# A nanobody against a DUF1870 family protein

A tryptophan on one helix of the target, a DUF1870 family protein from Escherichia coli, offers a broad aromatic surface that all three binding loops (CDRs) of a nanobody approach. All structures and binding effects here are model predictions, and experiments might show otherwise.

Target sequence: MNAYELQALRHIFAMTIDECATWIAQTGDSESWRQWENGKCAIPDRVVEQLLAMRQQRKKHLHAIIEKVMTPTY

Starting nanobody, numbered sequentially along the chain: QVQLQESGGGSVQAGGSLKLSCAASGRTSSIYPMGWFRQAPGQDREFVATISYGGGTHYADSVKGRFTISRDNAKNTGYLQMNSLKPEDTAVYYCAALLPFGSRGSYMPLYWGQGTQVTVSS

The two are predicted to dock like this:
């Protein structure tokens, strides 16, 4: 995962850098997150793993919503 | 896979206090935010509080100022200190390992504990 992909995922999640530092990186260190998005520092593997898990869970959630809308209720 | 076990539930008079514990075990479980949910009879589970590994917290408005969430990362255990308990706090309390799900404190529960009963009498 590169800096561009990281920033794109944060925007997809509708999260601020501060929210990402608190709840994804779980350090509260917003400056480190900015440095990852600027390409100044490598993104830690545990942060990448968490983001990929979040992306997968959002995909499952969206799929469940689409199935409800596409299935008639009686 | 993560296993969660709650303890510390029980019965207490209104105005009393209880402290719940949630012991987590399993591979890679230590870095998830940990949270508490509760379910009163005939209602859906509702969010109570969550804590990140680094100590960031978020509370439901209904418990702010009365409940305090904490964690001991060395023991992989979370705690919910519940003070000034009201009959409306009566529920089964569930510990959960969470993923963030977006802004505004949205969380996706991945793993659940079995629940512990809290009963608050008038």
């Amino acid at each position: 995962m590169n800096a561009y992909e990281l920033q794109a995922l944060r925007h997809i999640f509708a999260m601020t850098i501060d929210e990402c530092a608190t709840w994804i990186a779980q350090t509260g260190d917003s400056e480190s997150w900015r440095q990852w998005e600027n390409g100044k520092c490598a993104i830690p593997d545990r942060v990448v793993e968490q983001l990929l898990a979040m992306r997968q869970q959002r995909k499952k959630h969206l799929h469940a919503i689409i199935e409800k809308v596409m299935t008639p209720t009686y | 896979q993560v296993q969660l076990q709650e303890s510390g539930g029980g019965s207490v008079q209104a105005g009393g206090s209880l402290k719940l514990s949630c012991a987590a075990s399993g591979r890679t479980s230590s870095i998830y935010p940990m949270g508490w949910f509760r379910q009163a009879p005939g209602q859906d589970r509702e969010f109570v509080a969550t804590i990140s590994y680094g100590g960031g917290t978020h509370y439901a408005d209904s418990v702010k100022g009365r409940f305090t969430i904490s964690r001991d990362n060395a023991k992989n255990t979370g705690y919910l200190q519940m003070n000034s308990l009201k009959p409306e706090d009566t529920a089964v309390y569930y510990c959960a390992a969470l993923l963030p799900f977006g802004s505004r404190g949205s969380y996706m529960p991945l793993y659940w504990g079995q629940g512990t009963q809290v009963t608050v009498s008038s």

That tryptophan is Trp23. Nearby, the target's Gln26 hydrogen-bonds to the backbone of CDR1 and CDR2, while CDR3 reaches the helical surface from Gln50 to His61 and the loop at Ala14. Each trial mutates the binder and compares it with the working design, the best so far.

## Around Gln26 and Trp23

Introduced into the starting design, Ile31Asp in CDR1 and Tyr107Phe in CDR3 produce a large predicted gain in binding. The backbone at position 31, already hydrogen-bonded to the target's Gln26, now also bonds to Gln50. Phe107 lies against Trp23 as tyrosine did, without the hydroxyl. Neither mutation can be credited alone, and both enter the working design.

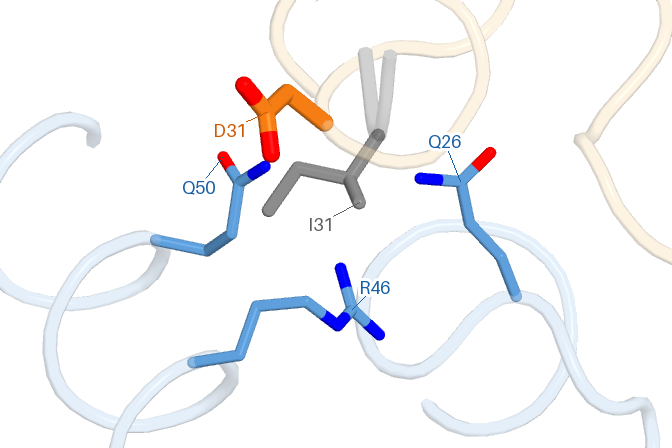
Ile31Asp near Gln26, Arg46 and Gln50, with the old side chain gray, the new one orange and target residues blue. The close-ups each come from a single predicted structure, whose polar contacts are dashed; the text counts only contacts that most of the models share.

The next trial pairs Asp31Tyr with Ser52Thr in CDR2, giving a much looser predicted binder. Tyr31 gains a hydrogen bond to the target's Glu49 and packs against Glu49, Gln50 and Ala53, but loses the backbone bond to Gln50. Thr52 keeps serine's partners, Trp23 and Gln26. The binder shifts and CDR3 sheds several contacts, so added bulk may help locally yet disturb the overall fit.

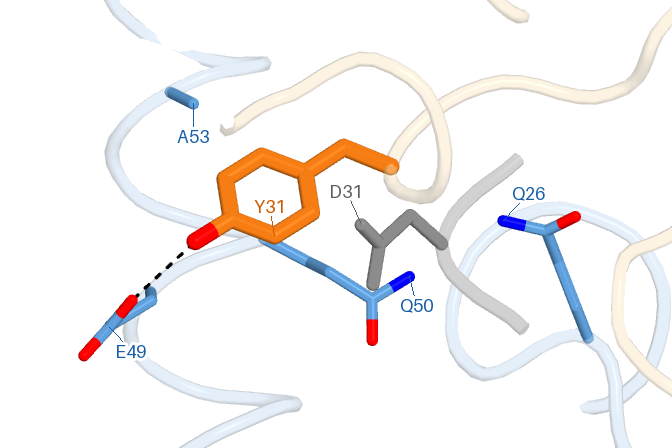
Asp31Tyr beside the target's Gln26, Glu49, Gln50 and Ala53.

## The helical face under CDR3

Between the working design and its Leu99Thr variant, the predictions favor the working design. Leucine rests on the target's Ala53, Met54 and Gln57, whereas threonine only grazes Met54. The shorter, more polar side chain probably cannot cover this patch.

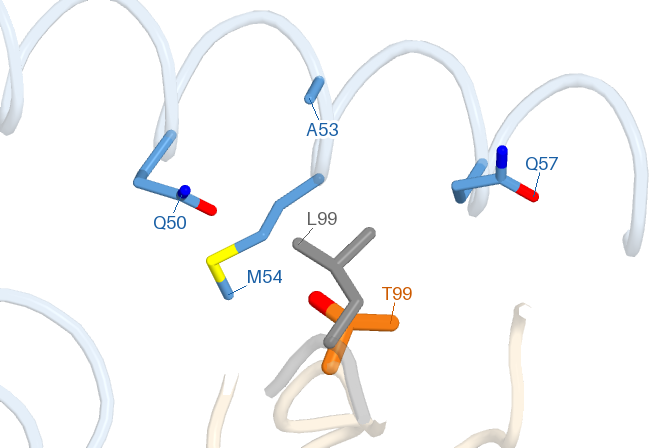
Leu99Thr opposite the target's Gln50, Ala53, Met54 and Gln57.

Within the binder, Gly54Ser in CDR2 and Phe101Val in CDR3 together decrease predicted affinity. Ser54 keeps the backbone bond to the target's Gln26, adds a side-chain bond to it and packs against Thr27. Val101, however, makes no lasting contact where phenylalanine reached Phe13, Gln57, Arg58 and His61. Losing the ring is the likelier cause, though the pair leaves this unproven.

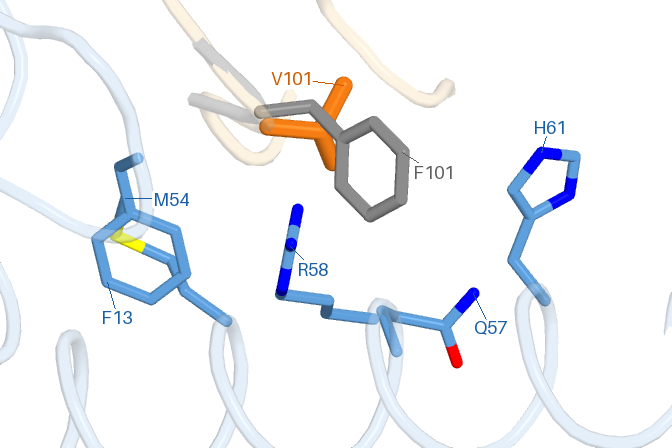
Phe101Val facing the target's Phe13, Gln57, Arg58 and His61.

## The rim of the Trp23 patch

Thr57Val in CDR2, combined with Phe107His, likely disfavors complex formation. Position 57 only brushes the target's Trp23 with either side chain, and His107 still packs against it. The more polar histidine may be a poorer partner for tryptophan, but the contacts do not settle this.

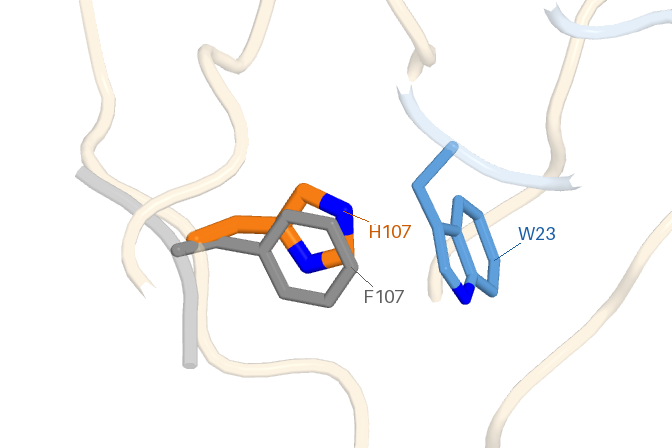
Phe107His against the target's Trp23.

Introducing Asp31Gln with Ile51Leu in CDR2 produces a large predicted loss in binding. Asp31 bonded through its backbone to the target's Gln26 and Gln50, and Ile51 scarcely met Trp23. The variant cannot be placed reliably, so there are no new contacts to explain the loss.

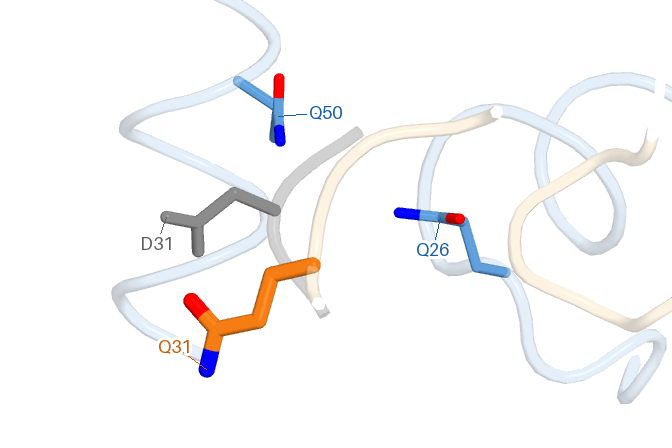
Asp31Gln near the target's Gln26 and Gln50, with the variant overlaid on the earlier pose.

With Gly56Lys in CDR2, the nanobody is predicted to bind much more loosely. Glycine lay at the edge of the target's Thr22 and Trp23, and lysine packs against both. Extra contact does not ensure a better fit: this loop position may need glycine's small size or backbone freedom.

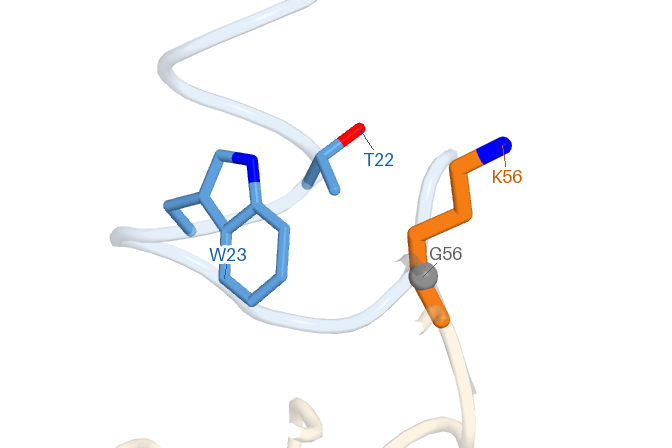
Gly56Lys beside the target's Thr22 and Trp23.

Set against a variant carrying Tyr53Gln in CDR2 and Phe107Leu, the working design is by far the better predicted binder. Tyr53 packed against the target's Gln26 and bonded to it through the backbone, while Phe107 lay on Trp23. No dependable binding arrangement emerges for the variant, and either lost ring could be responsible.

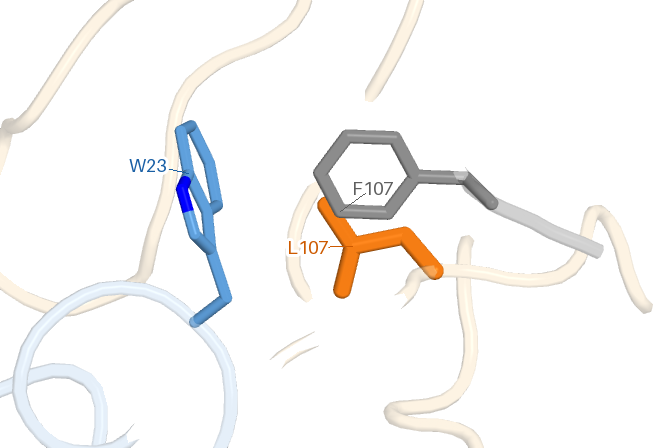
Phe107Leu by the target's Trp23, with the variant overlaid on the earlier pose.

## The CDR3 tip and the CDR1 proline

In CDR3, Gly102Asn and Ser103Ala together decrease predicted affinity. Asn102, like glycine, makes only glancing contact with the target's Phe13. Alanine lacks the hydroxyl that bonded Ser103 to the backbone of Ala14, and the binder's Arg104 loses its backbone bond to Glu19. The tip thus gives up two polar links without replacement.

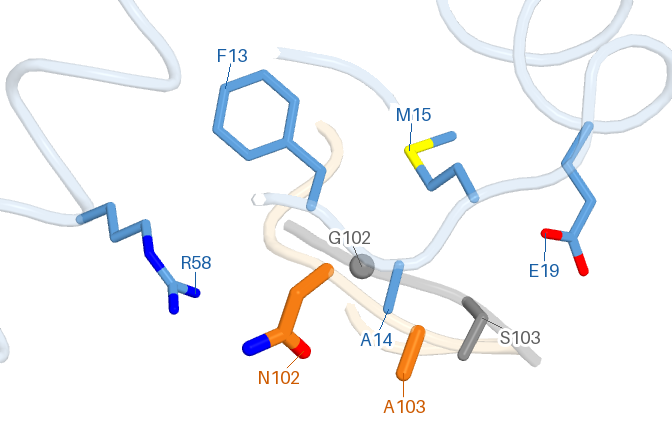
Gly102Asn and Ser103Ala near the target's Phe13, Ala14, Met15 and Glu19.

Pro33Phe in CDR1 is predicted to strongly disfavor complex formation. Proline packs against both Trp23 and Gln26 of the target, and the variant has no trustworthy placement. A large ring may not fit here, or the loop may depend on proline's rigidity.

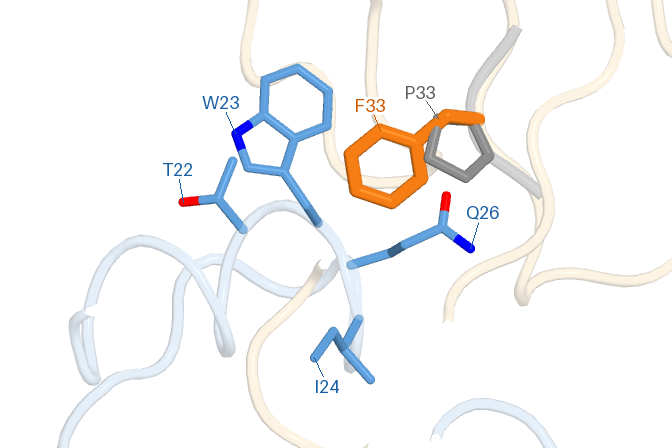
Pro33Phe near the target's Trp23 and Gln26, with the variant overlaid on the earlier pose.

Introduced alone, Ser103Gly produces a predicted gain in binding. Serine's bond to the target's Ala14 gives way to a backbone-to-backbone hydrogen bond with Phe13. With no side chain, the tip can plausibly settle more comfortably against the target's main chain. Gly103 joins the working design.

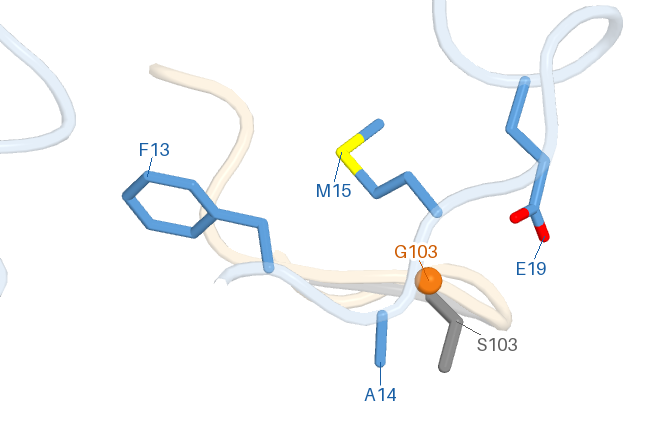
Ser103Gly beside the target's Phe13, Ala14, Met15 and Glu19.

Gly103Asp is evaluated next, and the result is a much looser predicted binder. The backbone bond to the target's Phe13 survives, but the one from the binder's Arg104 to Glu19 disappears. Aspartate may crowd the tip, and its negative charge may sit poorly near Glu19.

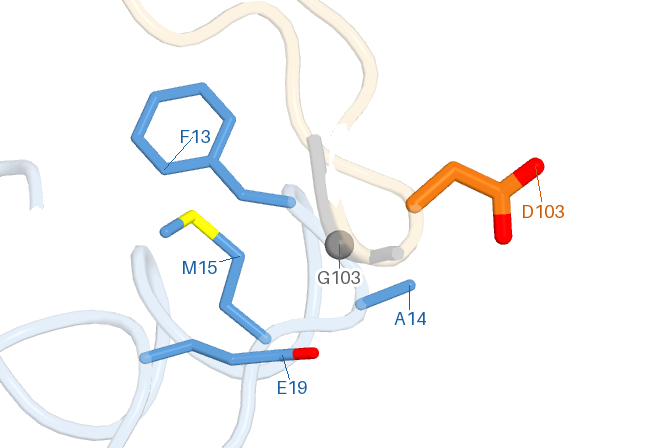
Gly103Asp beside the target's Phe13, Ala14, Met15 and Glu19.

Of the working design and a variant with Ile51Val and Phe101Leu, the working design is predicted to bind better. Position 51 stays marginal to the target's Trp23. Leu101 merely skims Phe13 and Gln57, giving up phenylalanine's packing on Gln57, Arg58 and His61. As with valine at 101, an aliphatic side chain seems unable to replace the ring, though again a second mutation is present.

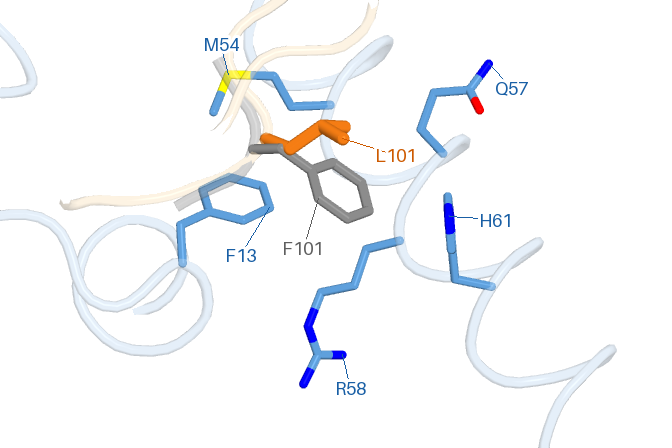
Phe101Leu facing the target's Phe13, Gln57, Arg58 and His61.

## The Trp23 surroundings and the Phe13 edge

In CDR2, Gly54Asn and His58Phe leave predicted affinity about the same. Asn54 trades glycine's backbone bond with the target's Gln26 for packing on Gln26 and Thr27 and a bond to the Thr27 backbone. Phe58 lies against Trp23 as histidine did. These may be even exchanges or offsetting effects, and neither is kept.

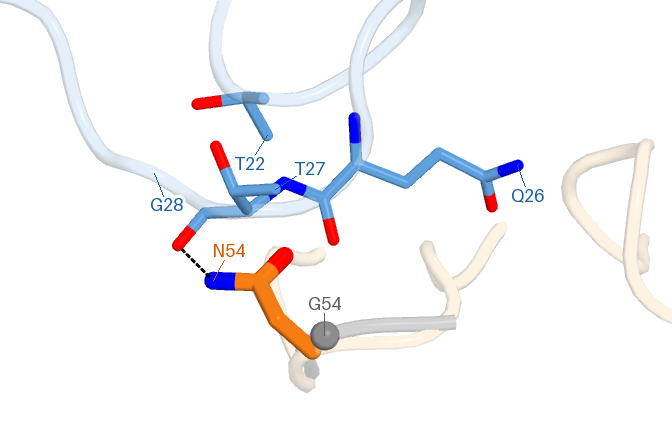
Gly54Asn near the target's Thr22, Gln26, Thr27 and Gly28.

Pro33Gln likely disfavors complex formation by a wide margin. Once more, replacing the proline that meets the target's Trp23 and Gln26 leaves the binder's position uncertain. Since polar and aromatic replacements fare alike, proline's compact, constrained shape probably matters.

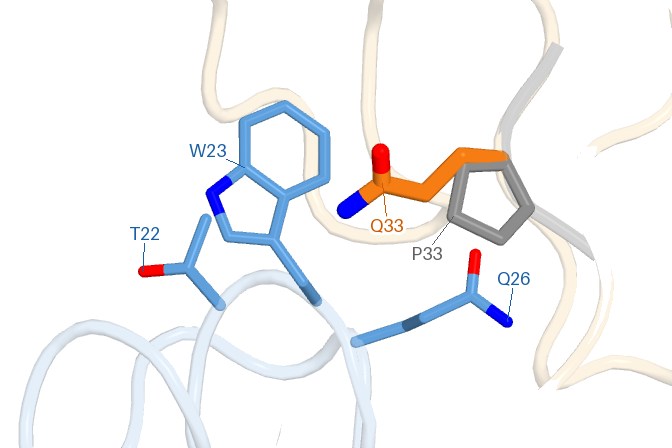
Pro33Gln near the target's Thr22, Trp23 and Gln26, with the variant overlaid on the earlier pose.

Introduced into the working design, Gly56Arg produces a predicted loss in binding. Like lysine, arginine packs against the target's Thr22 and Trp23, which glycine hardly reaches. The binder's Asp31 also gains contact with Arg46 but comes close to the like-charged Glu49. Both long, positive side chains tried at 56 fare worse than glycine.

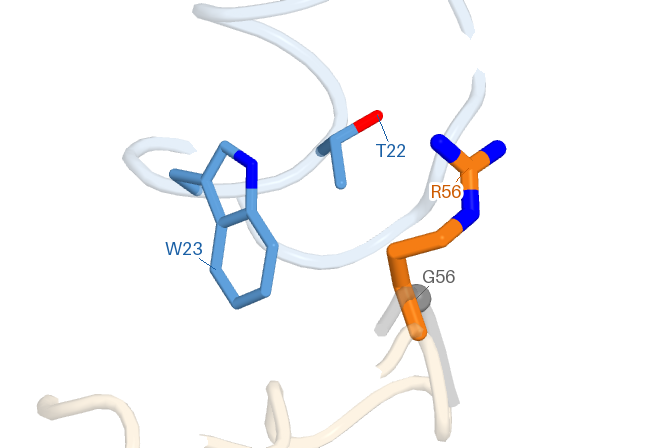
Gly56Arg beside the target's Thr22 and Trp23.

With Gly102Phe, the nanobody is a looser predicted binder. The new ring packs against the target's Phe13, which glycine only brushed, but the binder's neighboring Phe101 loses Gln57. That contact also vanished in the Asn102 variant, suggesting that glycine helps the loop position Phe101.

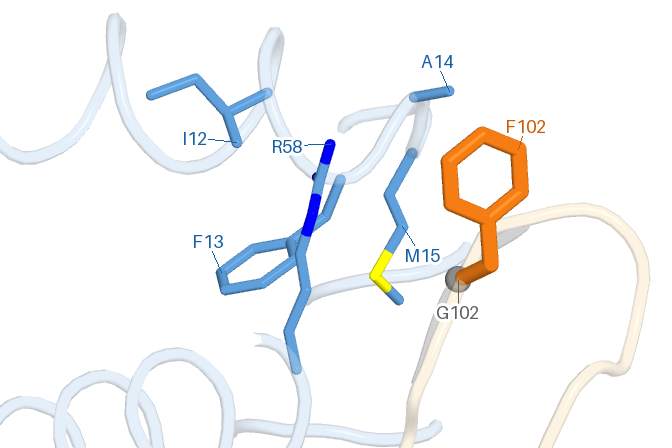
Gly102Phe near the target's Phe13, Ala14, Met15 and Arg58.

Between the working design and its Ser52Val variant, the predictions strongly favor the working design. Valine retains serine's contacts with the target's Trp23 and Gln26, but the binder's Pro33 loses Trp23. Valine and the threonine tried earlier both branch next to the backbone, which may crowd this spot.

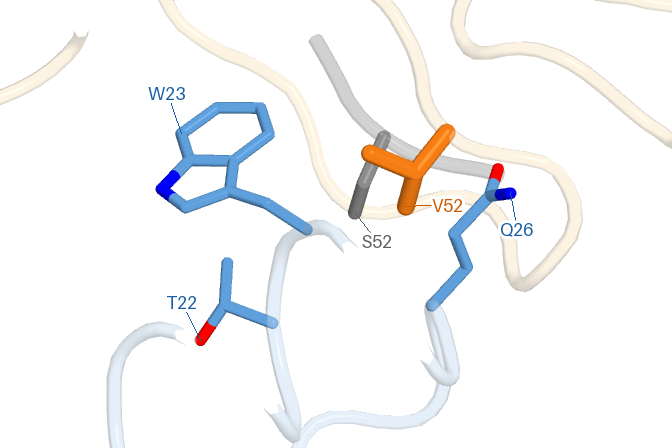
Ser52Val against the target's Thr22, Trp23 and Gln26.

## What this target wants from a binder

The best design overall carries Ile31Asp, Ser103Gly and Tyr107Phe. It is predicted to bind far better than the starting nanobody, with a confidently modelled interface.

Final sequence: QVQLQESGGGSVQAGGSLKLSCAASGRTSSDYPMGWFRQAPGQDREFVATISYGGGTHYADSVKGRFTISRDNAKNTGYLQMNSLKPEDTAVYYCAALLPFGGRGSFMPLYWGQGTQVTVSS

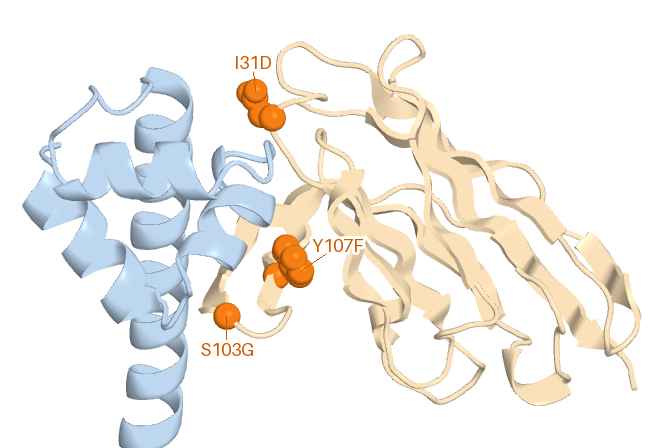
The final complex, with the target pale blue, the binder pale orange and side chains that differ from the start as orange spheres.

Around the target's Trp23 and Gln26, the predictions favor compact binder residues: proline at 33, serine at 52 and glycine at 56. Thr50, His58, Pro100 and Phe107 complete the packing on Trp23, and the backbone at 31, 53 and 54 bonds to Gln26. Asp31 and Phe107 are favored as a pair, their separate contributions unresolved.

On the helical face, the predictions favor leucine at 99 over the target's Ala53, Met54 and Gln57, and apparently an aromatic ring at 101 to reach Arg58 and His61. At the CDR3 tip they favor glycines at 102 and 103, with backbone bonds from Gly103 to the target's Phe13 and from Arg104 to Glu19.

They disfavor replacing Pro33, branching at 52, long positive side chains at 56, smaller side chains at 99 or 101, bulk at 102 and negative charge at 103. In these models, a new contact is often worth less than the fit it disturbs.